# Fitting a nanobody to a mixed hydrophobic and polar site on a Vagococcus protein

This site on the group-specific protein from Vagococcus posed a familiar problem: how to cover leucine, phenylalanine and proline side chains without stranding the polar and charged groups among them. Burying hydrocarbon is generally favorable, but a polar group that loses its water needs a new partner.

Target sequence: MLTQAKVAGTVILNQENGHKKFLVKKEHDHVEFVMTEVDANYTSLACILNEIRDEVHLNTTDMDLVELTNINVGNVKMPLFVFSLDEEKNNLSFEQEQFTWEEPSTLREVLQNFQISGVPYLS

Starting nanobody (VHH): EVQLVESGGGLVQPGRSLTLSCAASGSLDSFDIVGWYRQAPGKQRELVAAIDTGRTFYADSVKGRFTISRDNAKNSIYLQMNSLRPEDTALYYCARFELRGDGDAYWGQGTQVTVSS

All structures and outcomes here were predicted by computer, and none was measured in the lab. Numbering runs sequentially along each chain, not by an antibody scheme. Each round mutated the incumbent, meaning the best design so far. Residues belong to the nanobody unless marked as the target's.

## CDR3 and the neighboring loops

Round 1 changed leucine 99 to phenylalanine and glycine 103 to asparagine, both in CDR3. Leu99 had rested against target Ser44 and Pro79, while the Gly103 backbone hydrogen-bonded to target Asn70. Predicted affinity stayed about level, and the starting design was retained. Phe99 additionally reached target Leu68 and Phe81, and Asn103 bonded to the backbone of target Lys77 instead of Asn70. Gains and losses may have canceled.

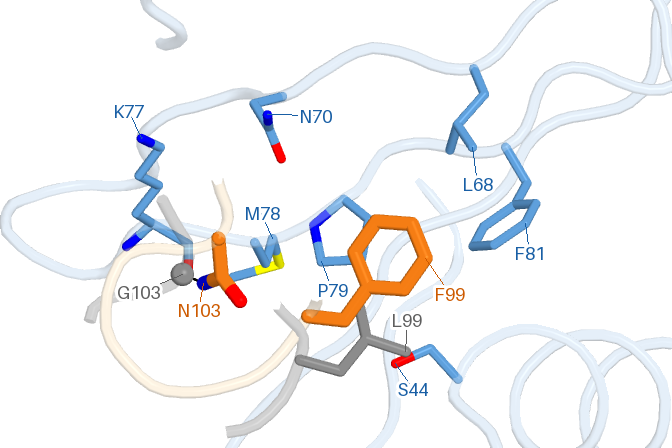
Leucine 99 to phenylalanine and glycine 103 to asparagine, with old side chains gray, new ones orange, and target residues including Leu68, Lys77 and Phe81 blue. Dashes in these pictures mark polar contacts in a single prediction; some don't hold up in repeat predictions, and the text doesn't count them.

Round 2 combined serine 30 to aspartate in CDR1 with phenylalanine 97 to leucine in CDR3. Ser30 had only grazed target Thr43, whereas Phe97 lay across target Leu68, Thr69 and Asn70. The pair underperformed in silico and was dropped. No reliable binding geometry emerged. Losing the broad aromatic ring seemed the likelier cause, although neither mutation was isolated.

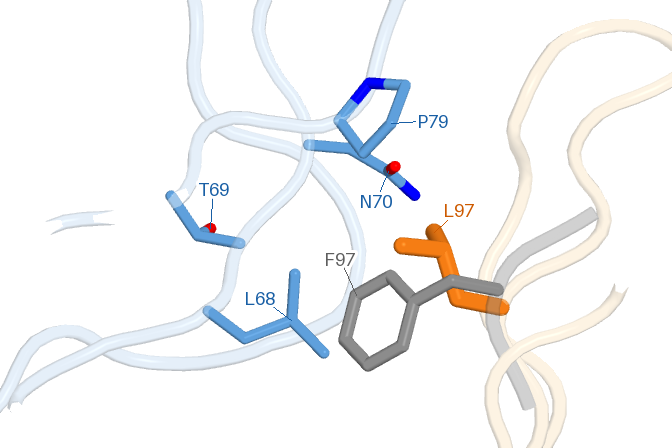
Phenylalanine 97 to leucine, beside target Leu68, Thr69 and Asn70.

In round 3, the mutations were phenylalanine 31 to serine in CDR1 and arginine 55 to leucine in CDR2. Phe31 had brushed target Ala40, and Arg55 had leaned on the target's helical Leu45 and Leu49. The modelled interface improved, making this the incumbent. Ser31 made no lasting contact and Leu55 just reached target Thr43, but Asp52 gained hydrogen bonds to the backbone of target Ser44 and Leu45. Trimming bulk at the rim may have let the loops seat better.

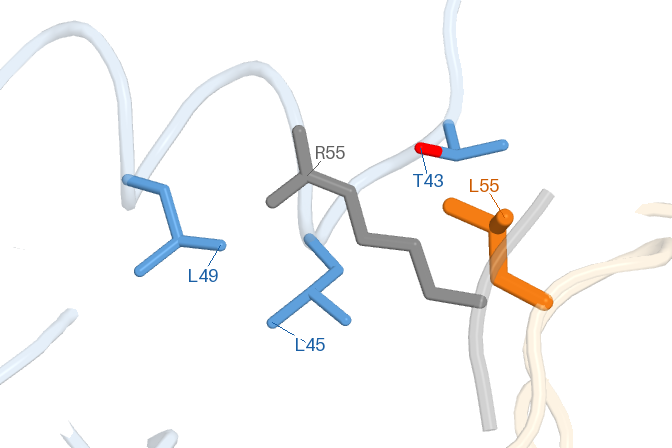
Arginine 55 to leucine, with target Thr43, Leu45 and Leu49.

## CDR1, CDR2 and the target helix

Round 4 paired phenylalanine 57 to methionine in CDR2 with glutamate 98 to aspartate in CDR3. Phe57 had spanned target Leu45 and Leu65, linking helix and strand, while Glu98 scarcely met target Pro79. Predicted affinity decreased sharply, and neither mutation was kept. The complex could not be modelled with confidence, leaving both poorer packing and an altered CDR3 shape as possible causes.

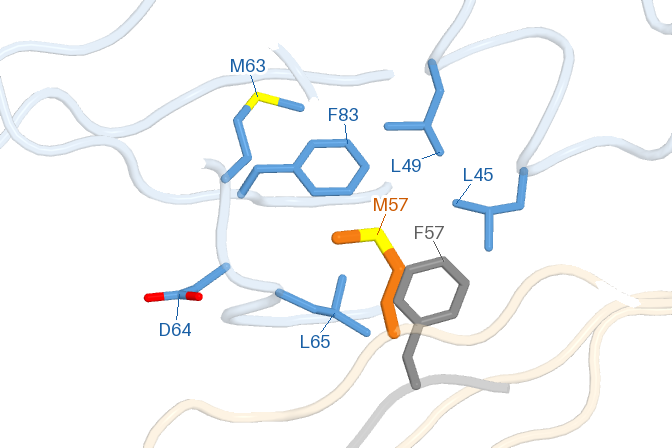
Phenylalanine 57 to methionine, among target Leu45, Leu49, Leu65 and Phe83.

Round 5 tried isoleucine 33 to valine and leucine 55 to glycine. Ile33, in CDR1, had contacted target Ser44, Leu68, Pro79 and Phe81, and Leu55 had skimmed target Thr43. The variant roughly matched the incumbent in silico and did not replace it. Val33 still met target Leu68 and Phe81, which probably preserved the most useful hydrophobic packing. Gly55 had no stable partner.

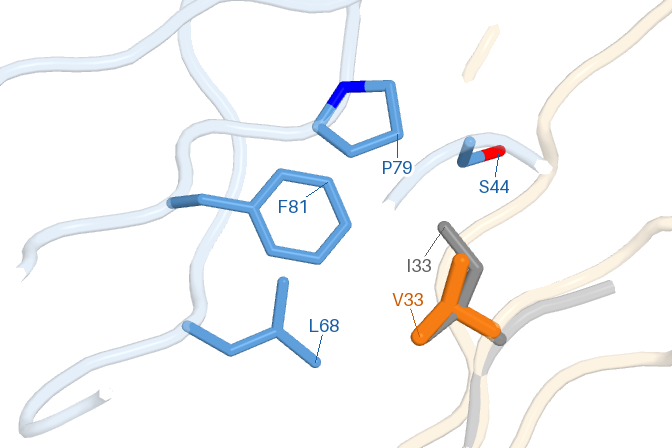
Isoleucine 33 to valine, facing target Ser44, Leu68, Pro79 and Phe81.

Round 6 changed aspartate 52 to leucine and glycine 103 to glutamine. Asp52, in CDR2, had sat against target Thr43 and bonded to the backbone of target Ser44 and Leu45; Gly103 had bonded to target Asn70. The modelled interface deteriorated badly, and the pair was discarded. No dependable pose remained. Leucine cannot accept hydrogen bonds from the exposed amides at the start of a helix, a plausible cost, but Gln103 could also have been responsible.

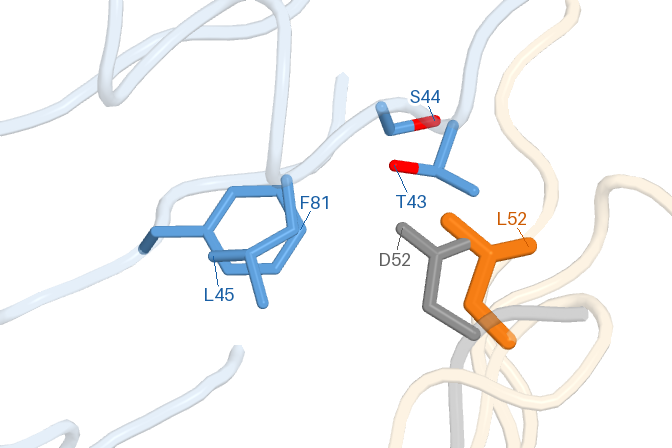
Aspartate 52 to leucine, overlaid on the earlier pose near target Thr43, Ser44 and Leu45.

## CDR3 and the hydrophobic strand surface

Round 7 made a single mutation, leucine 99 to glycine, removing a side chain that touched target Ala5, Val38 and Pro79. Predicted affinity hardly moved, so the incumbent stayed. The Gly99 backbone hydrogen-bonded to target Ser44, and Arg100 bonded to the backbone of target Ala40. These polar contacts apparently offset the lost packing.

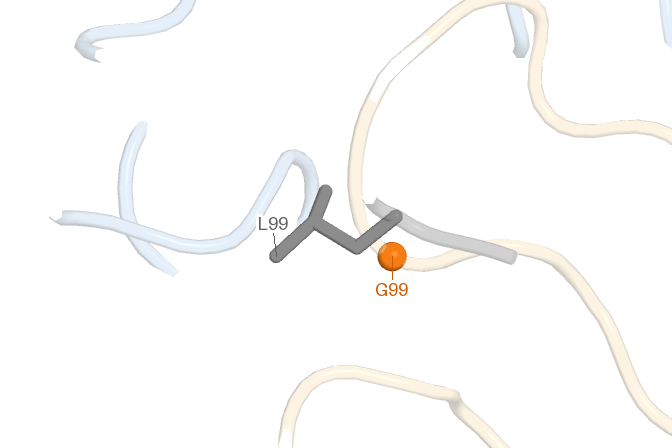
Leucine 99 to glycine, with the old binder overlaid on the new pose and no target residue near enough to draw.

Round 8 brought together phenylalanine 57 to methionine and phenylalanine 97 to asparagine. The first ring had covered target Leu45 and Leu65, the second target Leu68 and Thr69. This variant underperformed heavily in silico and was set aside. Its placement was uncertain, perhaps because removing both rings left too little hydrophobic cover.

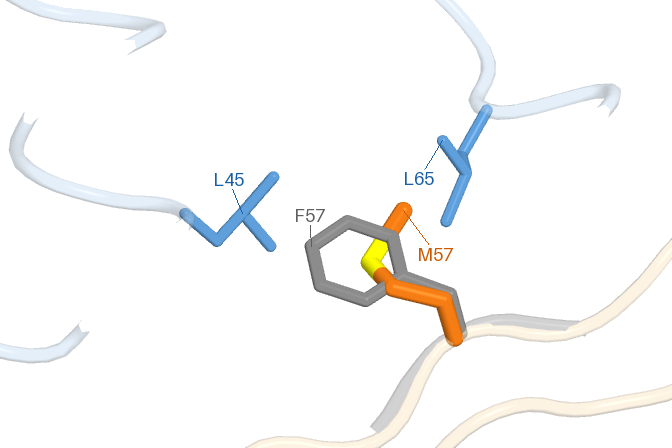
Phenylalanine 57 to methionine, superimposed on the earlier pose beside target Leu45 and Leu65.

Round 9 tested glycine 103 to asparagine alone, at the residue whose backbone bonded to target Asn70. Predicted affinity decreased steeply, and glycine stayed. There was no trustworthy pose to explain why. The same mutation had been tolerated in round 1, alongside Phe99 and before the round 3 changes, so its effect seemed to depend on its surroundings.

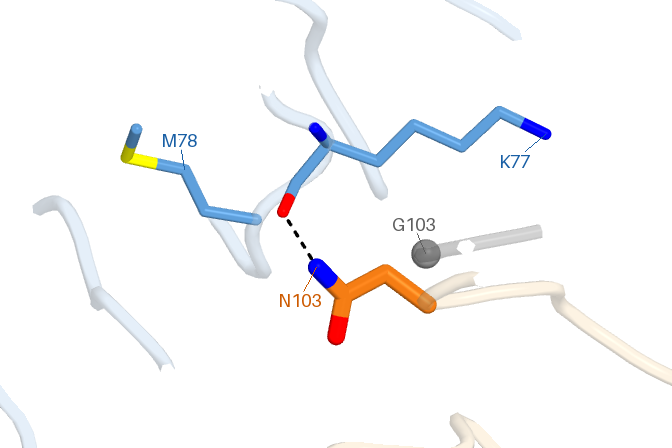
Glycine 103 to asparagine, near target Lys77 and Met78.

Round 10 isolated phenylalanine 57 to methionine, again replacing the ring over target Leu45 and Leu65. The modelled interface deteriorated, and Phe57 was retained. Met57 kept both partners and even reached target Phe83, so the list of contacts did not explain the loss. A rigid ring may fill this space better than a flexible chain. The steeper declines in rounds 4 and 8 suggested that the accompanying mutations had added harm.

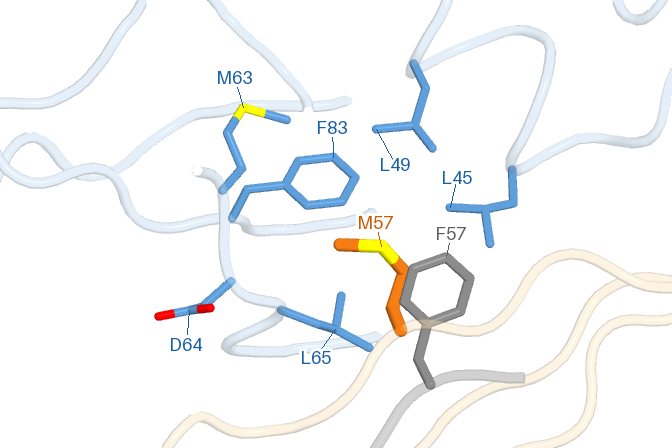
Phenylalanine 57 to methionine, with target Leu45, Leu65 and Phe83.

Round 11 introduced threonine 56 to lysine in CDR2 and alanine 105 to leucine in CDR3. Thr56 had no persistent target contact, and Ala105 lay just within reach of target Asn70. A large decrease in predicted affinity ruled the pair out. No credible complex emerged, and the sparse original contacts offered no explanation.

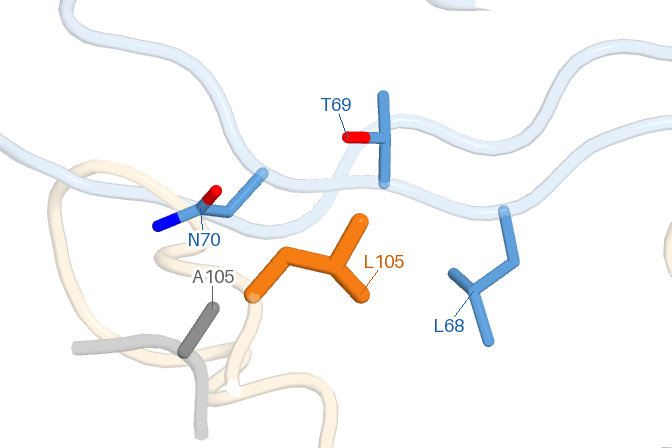
Alanine 105 to leucine, placed on the earlier pose by target Leu68, Thr69 and Asn70.

Round 12 changed glutamate 98 to tryptophan and alanine 105 to glutamine. The old residues had made only glancing contact with target Pro79 and Asn70, respectively. The design underperformed by a wide margin in silico and was dropped. Its binding mode was unresolved, though added bulk on both sides of CDR3 might have distorted the loop.

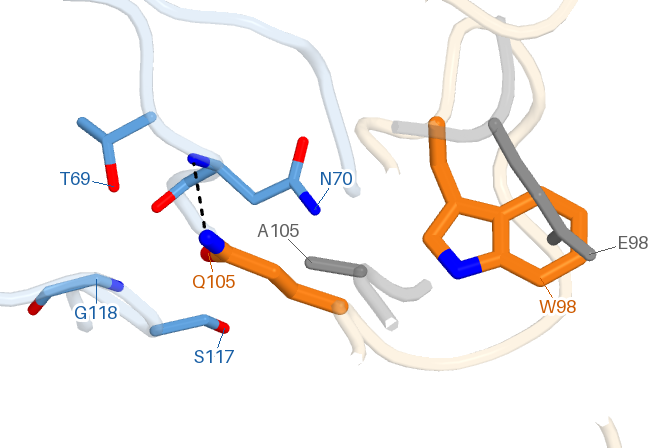
Glutamate 98 to tryptophan and alanine 105 to glutamine, with target Thr69, Asn70, Ser117 and Gly118.

Round 13 took isoleucine 33 to asparagine, at the position nestled against target Ser44, Leu68, Pro79 and Phe81. The modelled interface deteriorated severely, so Ile33 remained. No convincing pose was found. Since valine had been tolerated, the likely problem was a polar amide facing a largely nonpolar patch.

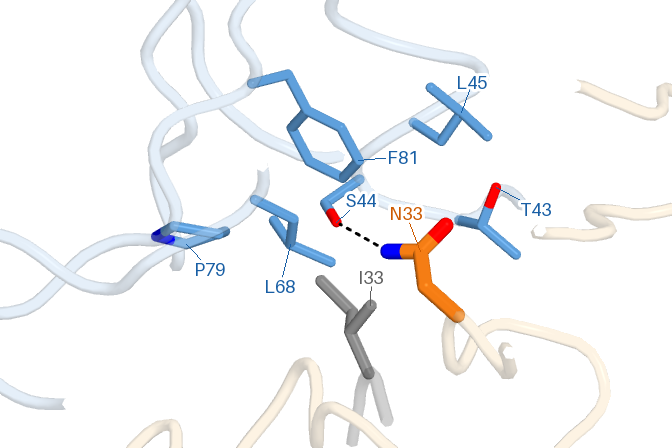
Isoleucine 33 to asparagine, surrounded by target Leu45, Leu68, Pro79 and Phe81.

Round 14 combined phenylalanine 97 to tryptophan with arginine 100 to tyrosine. Phe97 had pressed on target Leu68 and Thr69, and Arg100 on target Ala5. Predicted affinity decreased greatly, and both mutations were left behind. The nanobody could not be placed reliably. The larger indole may not have fitted, but its effect could not be separated from that of Tyr100.

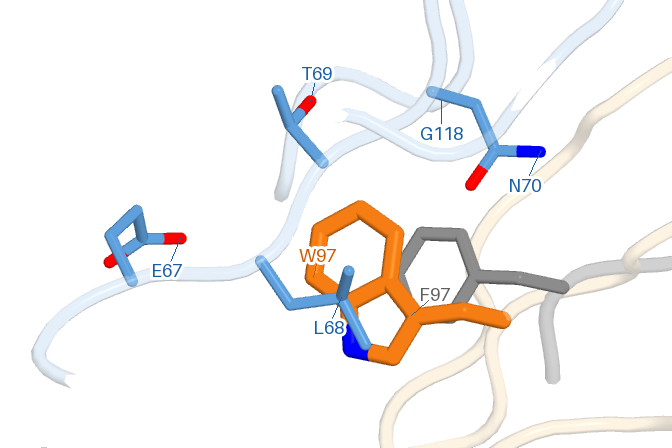
Phenylalanine 97 to tryptophan, along target Glu67, Leu68, Thr69 and Asn70.

## The CDR3 tip and flanks

Round 15 paired leucine 99 to methionine with alanine 105 to leucine. Leu99 had contacted target Ala5, Val38 and Pro79, while Ala105 had grazed target Asn70. In silico, the variant greatly underperformed the incumbent, which stayed. It yielded no firm pose. Leu105 was shared with round 11, hinting at a poor fit in this version of the loop, but it was not tested alone.

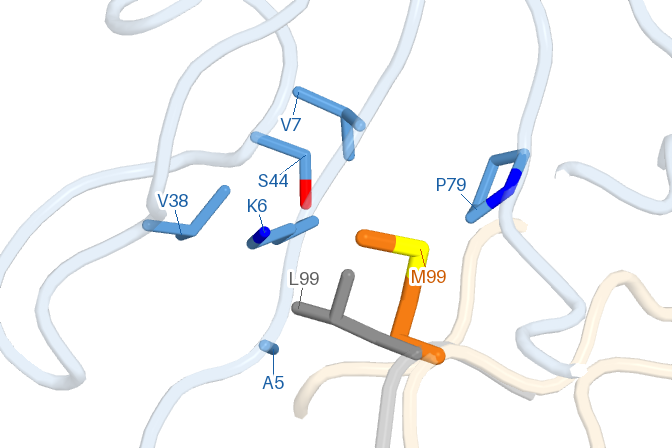
Leucine 99 to methionine, overlaid on the earlier pose near target Ala5, Val38 and Pro79.

Round 16 changed only leucine 99 to aspartate, at the same contact with target Ala5, Val38 and Pro79. Predicted affinity increased, and this became the incumbent. The pose shifted, with Asp99 touching target Thr43 and hydrogen-bonding to both the side chain and backbone of target Ser44. Asp52 gave up its own bond to that backbone. A carboxylate probably suited the hydroxyl and exposed amide at the start of the helix, bettering what the glycine backbone had offered in round 7.

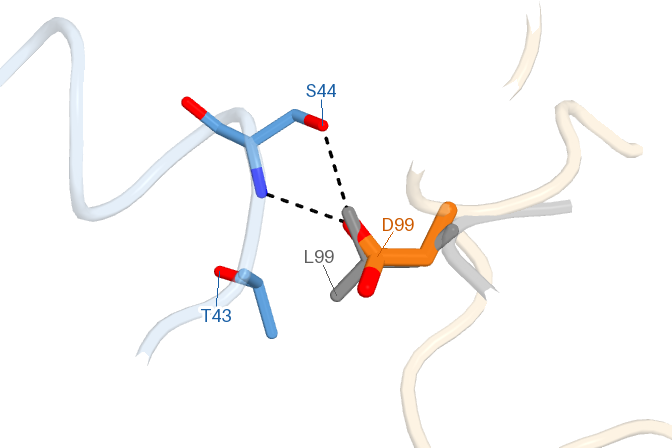
Leucine 99 to aspartate, with the old binder overlaid on the new pose beside target Thr43 and Ser44.

Round 17 tried glycine 103 to tyrosine with alanine 105 to leucine. In the shifted pose, Gly103 had only brushed target Thr69, Asn70 and Pro79, and Ala105 had no consistent contact. The pair outperformed the incumbent in silico and was carried forward. Tyr103 lay against target Lys77, Met78 and Pro79 while its backbone bonded to target Asn70, and Phe97 gained target Pro79 and Phe81. Leu105 merely skimmed target Glu67 and Leu68. Neither mutation was isolated, but the shift may have made room for larger residues at these positions.

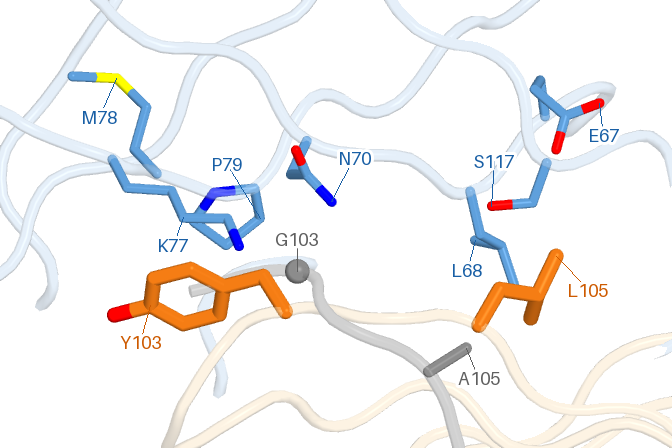
Glycine 103 to tyrosine and alanine 105 to leucine, with target Leu68, Asn70, Lys77, Met78 and Pro79.

## The helix rim and the strand contacts

Round 18 returned leucine 55 to arginine, replacing a side chain that now rested on target Ala46. The modelled interface was about as good as before, and Leu55 stayed. Arg55 met target Leu49 instead. Together with round 5, this suggested a permissive position and cautioned against crediting round 3 to leucine alone.

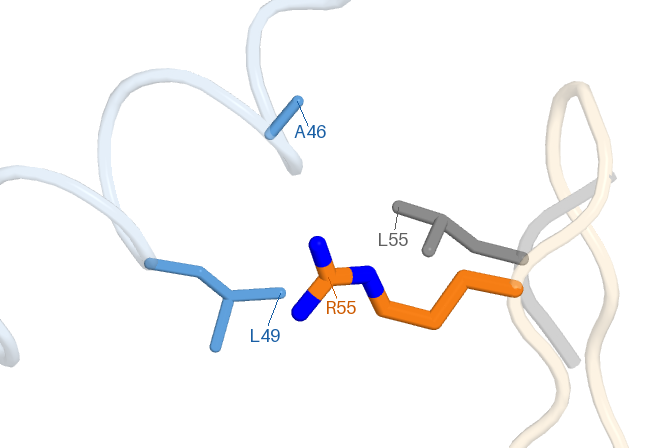
Leucine 55 to arginine, next to target Ala46 and Leu49.

Round 19 changed phenylalanine 97 to valine and aspartate 104 to leucine. Phe97 had covered target Leu68, Thr69, Pro79 and Phe81, and Asp104 had formed a salt bridge with target Lys77. Predicted affinity decreased, so the incumbent held. Val97 reached only target Leu68, and Leu104 made slight contact with target Asn70 and Lys77. Reduced packing, the missing charge pair, or both probably accounted for the loss.

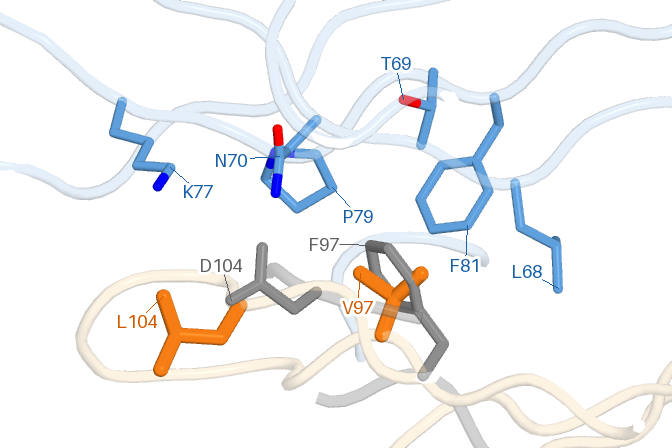
Phenylalanine 97 to valine and aspartate 104 to leucine, with target Leu68, Lys77, Pro79 and Phe81.

## The whole interface

The best design was the one from round 17, which far outperformed the start in silico, although its predicted interface carried only moderate confidence. It retained phenylalanine 31 to serine, arginine 55 to leucine, leucine 99 to aspartate, glycine 103 to tyrosine and alanine 105 to leucine.

Final nanobody: EVQLVESGGGLVQPGRSLTLSCAASGSLDSSDIVGWYRQAPGKQRELVAAIDTGLTFYADSVKGRFTISRDNAKNSIYLQMNSLRPEDTALYYCARFEDRGDYDLYWGQGTQVTVSS

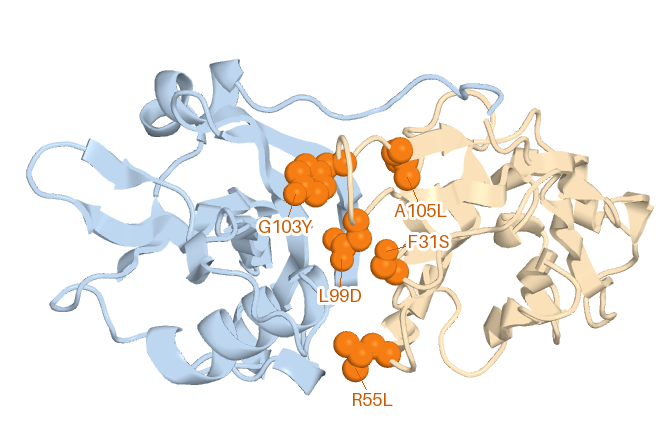
The final complex, with the target pale blue, the nanobody pale orange and side chains that differ from the start as orange spheres.

The predictions favored a hydrophobic center over target Leu45, Leu65, Leu68 and Phe81, built from a branched aliphatic residue at 33 and phenylalanines at 57 and 97. Around it, they favored matched polar groups: Asp52 and Asp99 at target Thr43 and Ser44, and Asp104 opposite target Lys77. With Asp99 in place, Tyr103 and Leu105 were favored as a pair. The framework also took part, with Tyr37, Leu47 and Lys63 meeting target Glu67, Leu65 and Asp64, respectively, though none was varied.

Position 55 appeared to allow considerable freedom. The predictions argued against asparagine at 33 and methionine at 57 and, less directly, against replacing Asp52, Phe97 or Asp104, which were changed only alongside other mutations. Preferences at 103 and 105 appeared to depend on the rest of CDR3, making them worth rechecking whenever the modelled pose moves.